The target is the mRNA interferase RelE/StbE from the Terrabacteria group.

Target sequence: MAKFKLEYIDENARKEFDNLDGSTKAIVRKSYRKLEYRADEIGKQLSGKLHECKEIKLRHIGIRIIFHIVHGLVQIVQIITINKREDKKVFEIAED

Starting minibinder sequence: SYMAKQVRKYKKLKKASEKRIAKLKKTLEKMKKKYGKDDPRTKKFEKKYSKIKDDLQQAVSDALMALMDLFLDHPEYMALMDEQ

The two are predicted to dock like this:
């Protein structure tokens, strides 16, 4: 059974997904399904200002997903950014 | 059971990785007490610790993501992840 519900933190995060090509979207959607089951075990914890956030690196396609887990009666994964790994701008976006 | 073996393999990797990270963290804290946090030996070890932690966390995540590719087609196997 799924343990987490997914949402985008804002419309910019949704647009980042919408702008991916179709094959990349399919891989990211698979990652979303995995997050629905085990987000607490997936990814690495970020440090500094982003210490509440986690990241997944999808190395084969050069994509990095930043997310945050909100703990409550319902466990929620908020997708913060989806961007190319080499783009330092991804960390600046997530800080907001 | 192939799937149970794969889950056990993942859990062993995760546990071993967490244990190594914790040991390195403990060593770093001892170095901070003994030499100070600004000592070159402490700073060099802190950089090593951060890289090993990042690499191990990424490796554990990659292993789980690959294991879950098998589970997405066979959701009955999710219960194996909840076994202690």
């Amino acid at each position: 059974m799924a343990k987490f519900k997914l949402e985008y933190i804002d419309e910019n995060a949704r647009k980042e997904f919408d702008n991916l090509d179709g094959s990349t979207k399919a891989i990211v959607r698979k990652s979303y399904r995995k997050l629905e089951y085990r987000a607490d075990e997936i990814g690495k914890q970020l440090s500094g200002k982003l210490h509440e956030c986690k990241e997944i690196k999808l190395r084969h396609i050069g994509i990095r997903i930043i997310f945050h887990i909100v703990h409550g009666l319902v466990q929620i994964v908020q997708i913060i950014t989806i961007n190319k790994r080499e783009d330092k701008k991804v960390f600046e976006i997530a800080e907001d | 059971s192939y799937m149970a073996k794969q889950v056990r393999k993942y859990k062993k990797l995760k546990k071993a990785s967490e244990k190594r990270i914790a040991k390195l963290k403990k060593t770093l804290e001892k170095m901070k007490k003994k030499y100070g946090k600004d000592d070159p030996r402490t700073k060099k070890f802190e950089k090593k610790y951060s890289k090993i932690k990042d690499d191990l966390q990424q490796a554990v995540s990659d292993a789980l993501m690959a294991l879950m590719d098998l589970f997405l087609d066979h959701p009955e196997y999710m219960a194996l992840m909840d076994e202690q």

All structures and binding effects here are model predictions, and experiments might show otherwise.

The first candidate is D54W, on binder helix 2, where Asp54 forms a salt bridge with target Lys44. Bearing this mutation, the binder is predicted to bind less strongly, so the starting design remains the parent sequence, the one to which mutations are added. Trp54 still rests against Lys44 but cannot pair with its charge, and a new hydrogen bond from binder Gln58 to that lysine apparently does not compensate.

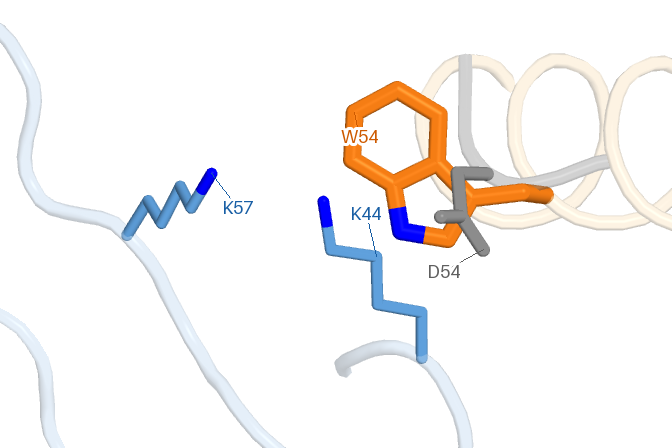
D54W, with the old side chain in gray, the new one in orange, and target Lys44 and Lys57 in blue. Here and below, any dashes link polar atoms that lie close in one sampled model; a bond that most other predictions lack is treated as absent in the text.

Q58D+M68D changes two helix 2 residues: Gln58 grazes target Lys57 and Arg59, while Met68 lies against target Lys34, Tyr37 and Arg38. The predicted call is greatly reduced binding. The model finds no reliable bound arrangement, so contacts cannot explain the loss, though putting a charge in place of methionine's nonpolar surface is a plausible cost.

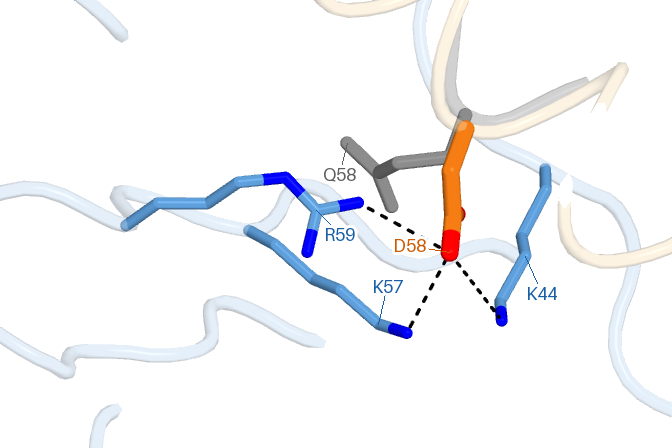
Q58D with target Lys44, Lys57 and Arg59.

Q58D+M68F replaces the same lightly engaged glutamine and well-packed methionine. This candidate gives a predicted affinity loss. Asp58 forms salt bridges with target Lys44 and Lys57 but sits near the like charge of Glu55. Phe68 meets target Lys34, Arg38 and Ile42 but misses Tyr37, and binder Tyr10 and Lys14 let go of target Glu41. Since the drop is smaller than with Q58D+M68D, position 68 seems to tolerate a ring better than an acid.

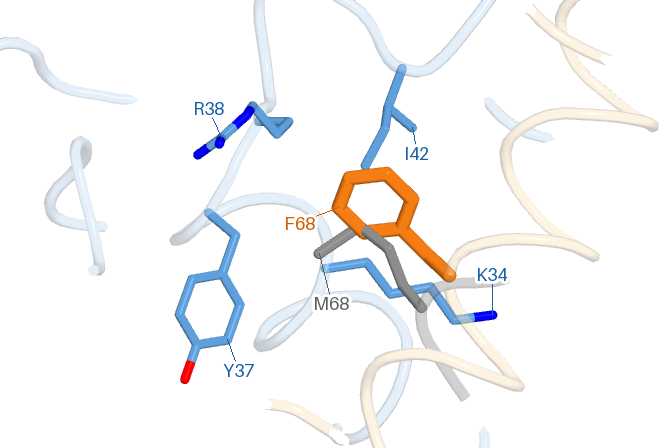
M68F with target Lys34, Tyr37, Arg38 and Ile42.

M65G+D69W alters helix 2 at Met65, which sits against target Lys34 and Ile42, and Asp69, which pairs with target Lys30 and Lys34. Engagement with the target is expected to fade sharply. No dependable complex emerges. Glycine removes a packing side chain and can loosen a helix, while tryptophan removes a complementary charge, so either could be responsible.

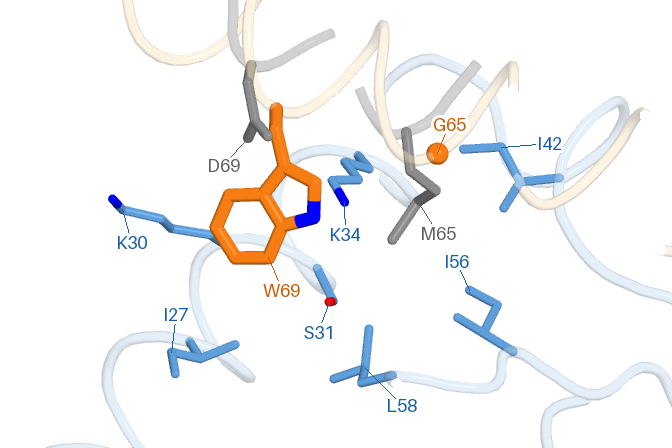
M65G+D69W with target residues including Lys30, Lys34 and Ile42.

Y10H+M65R replaces Tyr10 on helix 1, which hydrogen-bonds to target Glu41, and Met65, the neighbor of target Lys34 and Ile42. Computationally, this candidate binds far less favorably than the parent sequence. Its placement is uncertain, but Arg65 would presumably bring a positive charge into a partly nonpolar site beside a lysine, and the shorter histidine may not reach Glu41.

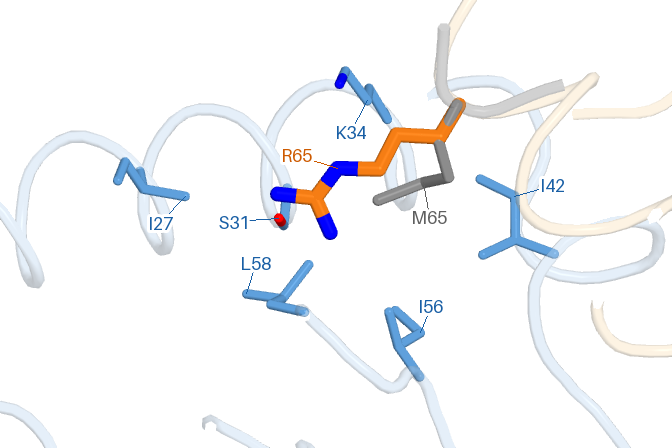
M65R overlaid on the parent's pose, with target residues including Lys34, Ile42, Ile56 and Leu58.

M78Q sits on helix 3, where Met78 leans on target Tyr37. With this mutation, the binder is predicted to bind about as strongly, and the parent sequence is kept. Gln78 only brushes target Arg38, and binder Asp54 loses its salt bridge to target Lys44. The methionine's contact with Tyr37 seems to contribute little.

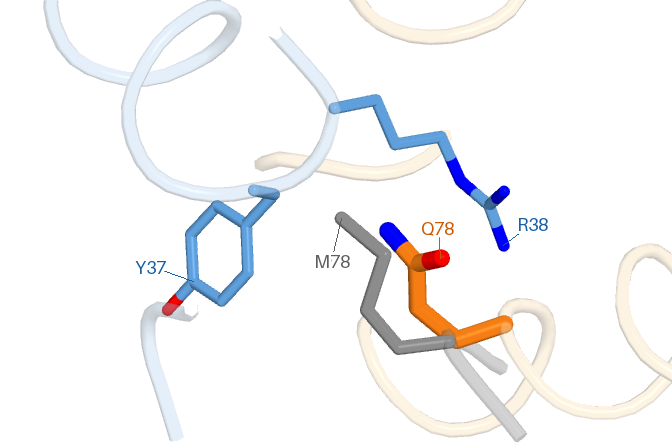
M78Q with target Tyr37 and Arg38.

M65W enlarges the helix 2 residue that lies against target Lys34 and Ile42. The prediction is reduced binding. Trp65 keeps those partners and adds target Ser31, Ile56 and Leu58, but binder Gln57 and Ser61 lose contacts along the target loop from Gly43 to Gln45. The bulky ring may fill its own site at the cost of unseating the helix farther along.

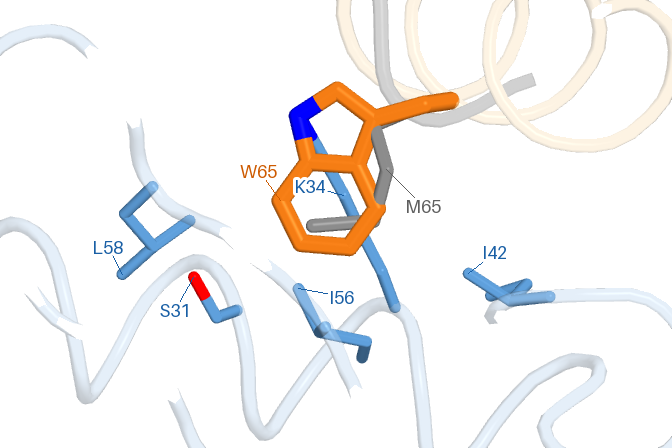
M65W with target Ser31, Lys34, Ile42, Ile56 and Leu58.

Q58D+D69P changes Gln58, at the edge of target Lys57 and Arg59, and Asp69, the charge partner of target Lys30 and Lys34. The result is a large predicted affinity loss. The model cannot place this binder with confidence. Proline probably disrupts helix 2 as well as removing the salt bridges, although its effect is not separated from that of Asp58.

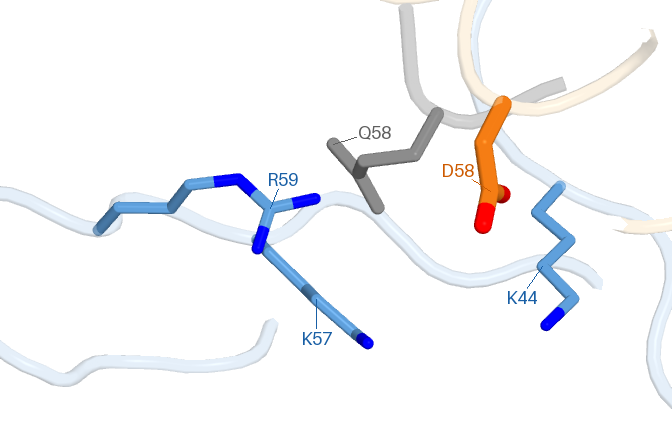
Q58D beside target Lys44, Lys57 and Arg59.

Q58Y changes only the glutamine that skims target Lys57 and Arg59. Engagement is predicted to intensify, and this candidate becomes the parent sequence. Tyr58 lies against target Lys44 and Lys57 and hydrogen-bonds to Glu55, while binder Met65 now reaches target Ile56. Tyrosine likely suits this patch of mixed charge because its ring covers the lysines' hydrocarbon stems and its hydroxyl can donate to the glutamate.

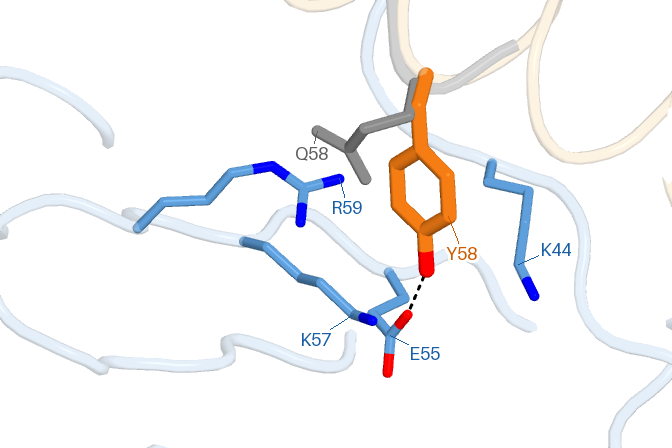
Q58Y with target Lys44, Glu55, Lys57 and Arg59.

D54L+M78L puts leucine in place of Asp54, paired with target Lys44, and Met78, resting on target Tyr37. In the model, this candidate binds much less favorably than the parent sequence. Both leucines keep those neighbors, but the salt bridge disappears, and binder Gln57, Tyr58 and Met81 each lose packing. Given D54W and M78Q, the missing charge at position 54 is the likelier cause.

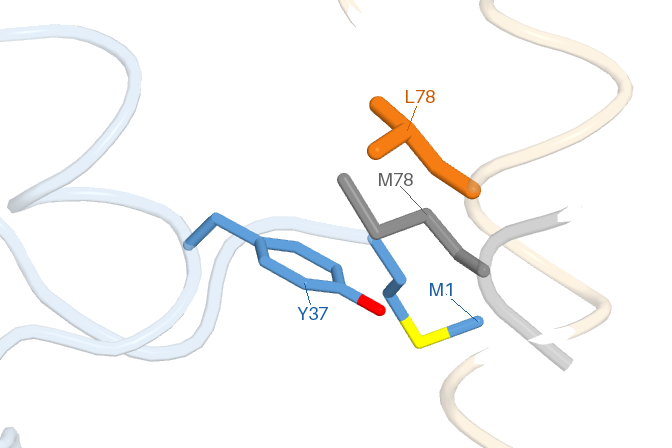
M78L with target Met1 and Tyr37.

K12G+Y58Q changes Lys12 on helix 1, which has no persistent target contact, and Tyr58, which engages target Lys44, Glu55 and Lys57. Carrying both mutations, the binder is predicted to bind less strongly. Gln58 makes only glancing contacts, and binder Met65 loses target Ile56. This mirrors the gain from Q58Y, though glycine may also weaken helix 1.

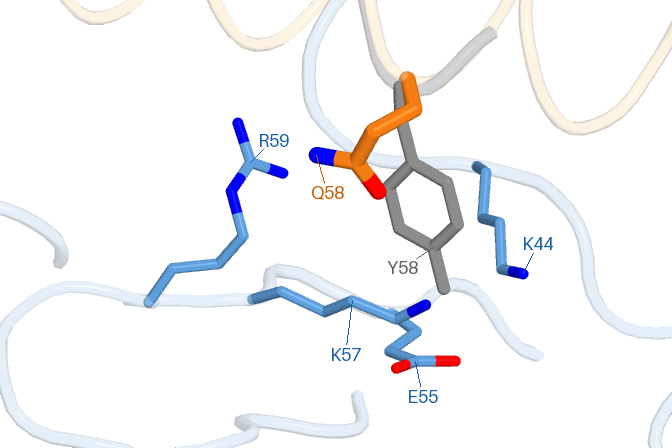
Y58Q with target Lys44, Glu55, Lys57 and Arg59.

A63F+A79P replaces alanines on helices 2 and 3, neither in lasting contact with the target. The predicted call is enhanced binding, and both mutations join the parent sequence. Phe63 and Pro79 also stay off the target, and some interactions are lost, including binder Met65 against target Ile56. The contacts do not explain the gain; an effect on the binder's own fold is possible.

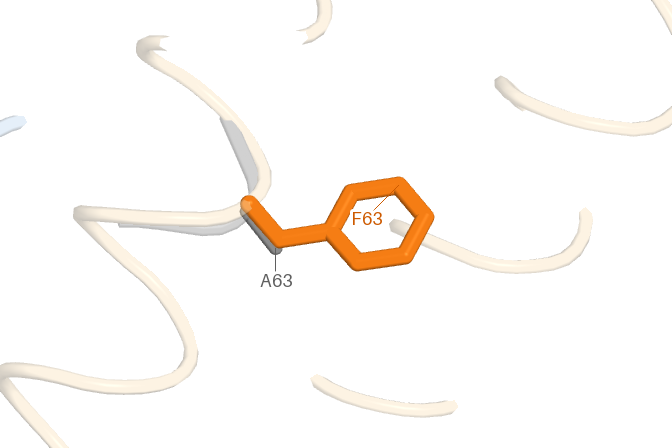
A63F, with no target residue near enough to be drawn.

K14R+F71L changes Lys14 on helix 1, which rests against target Glu41, and Phe71 on helix 2, which has no regular target partner. This candidate shows a predicted affinity gain and becomes the parent sequence. Arg14 forms a salt bridge with Glu41 despite the nearby positive charge of target Arg38, while binder Leu72 slips away from target Lys30 and Lys34. Arginine's reach may explain the gain, but Leu71 could contribute.

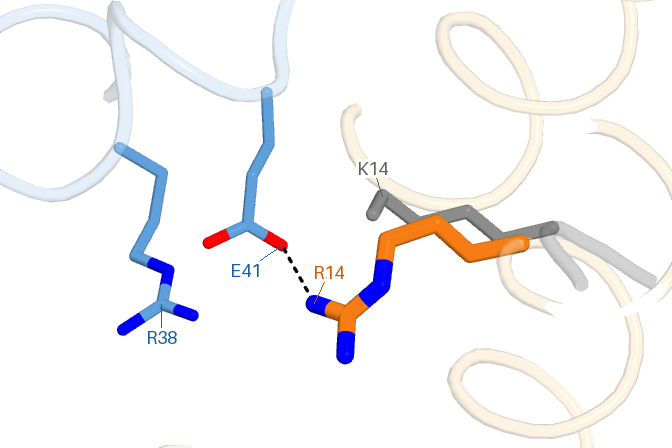
K14R with target Arg38 and Glu41.

D62W+M68Q alters helix 2 at Asp62, which pairs with target Arg59, and Met68, which covers target Lys34, Tyr37 and Arg38. Modelled engagement fades greatly. Trp62 touches Arg59 without a salt bridge, and Gln68 hydrogen-bonds to the Lys34 backbone but leaves Tyr37 and Arg38. The new contacts appear to be a poor trade for charge pairing and broad nonpolar packing.

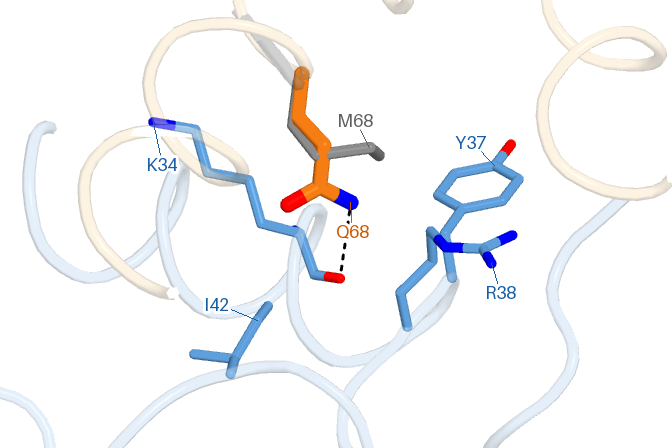
M68Q with target Lys34, Tyr37, Arg38 and Ile42.

Y58E+M68D puts acids in place of Tyr58, set against target Lys44, Glu55 and Lys57, and Met68, set against target Lys34, Tyr37 and Arg38. Predicted affinity falls steeply. Yet Glu58 forms salt bridges with target Lys44, Lys57 and Arg59, as does Asp68 with Arg38. These probably fail to repay the cost of stripping water from the acids, repulsion from Glu55 and lost packing on Tyr37.

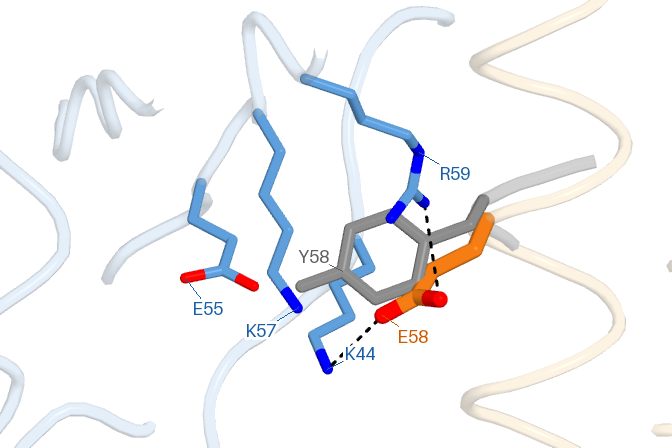
Y58E with target Lys44, Glu55, Lys57 and Arg59.

D54Y+S61V changes Asp54, the partner of target Lys44, and Ser61, also on helix 2, which nestles against target Ile42 and hydrogen-bonds to the Gly43 backbone. Computed binding is far less favorable than for the parent sequence. Tyr54 and Val61 still touch Lys44 and Gly43, respectively, but the salt bridge and hydrogen bond are gone, and binder Gln57 releases target Lys44 and Gln45. This loop seems to need well-placed polar partners.

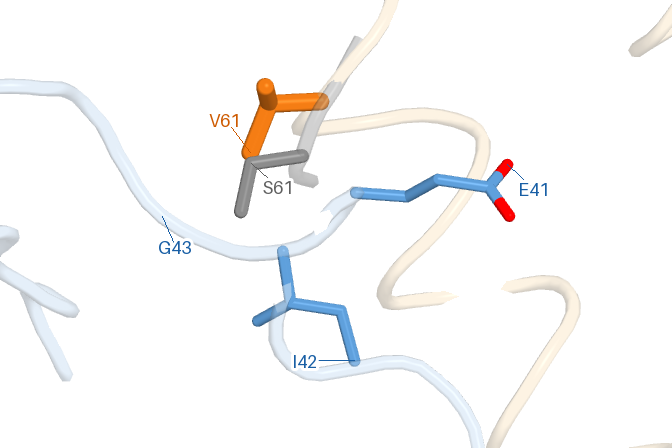
S61V with target Glu41, Ile42 and Gly43.

The best candidate overall carries K14R+Q58Y+A63F+F71L+A79P. It is predicted to bind far better than the starting design, with a confidently modelled interface.

Final sequence: SYMAKQVRKYKKLRKASEKRIAKLKKTLEKMKKKYGKDDPRTKKFEKKYSKIKDDLQYAVSDFLMALMDLLLDHPEYMPLMDEQ

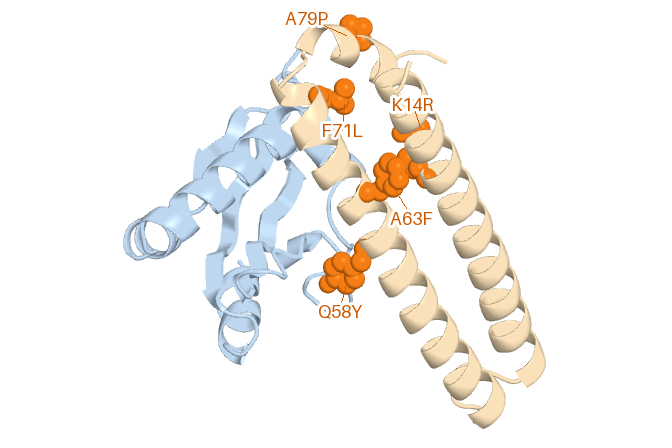
The final complex, with the target in pale blue, the binder in pale orange and side chains that differ from the start as orange spheres.

The predictions favor a binder whose helix 2 carries most of the interface. It presents acids at positions 54, 62 and 69 to target Lys44, Arg59 and the Lys30/Lys34 pair, respectively. Binder Gln57 and Ser61 hydrogen-bond to the target's loop backbone, and flexible methionines at 65 and 68 fit the surface around target Lys34, Tyr37 and Ile42. Tyrosine at 58, combining packing with a hydrogen bond, is the only gain traced to a single mutation. On the flanks, binder Tyr10 and Arg14 hold target Glu41, and binder Asp82 pairs with target Lys3 and Arg38, while position 78 tolerates glutamine. The binder's Arg14, Phe63, Leu71 and Pro79 are supported only by paired mutations.

The predictions disfavor losing the acid at 54 or placing tryptophan at 65. Paired mutations also argue, less directly, against glycine or arginine at 65, polar residues at 68, and replacing binder Ser61, Asp62 or Asp69. Although this target surface is rich in lysine and arginine, trading good packing for extra salt bridges is not predicted to help.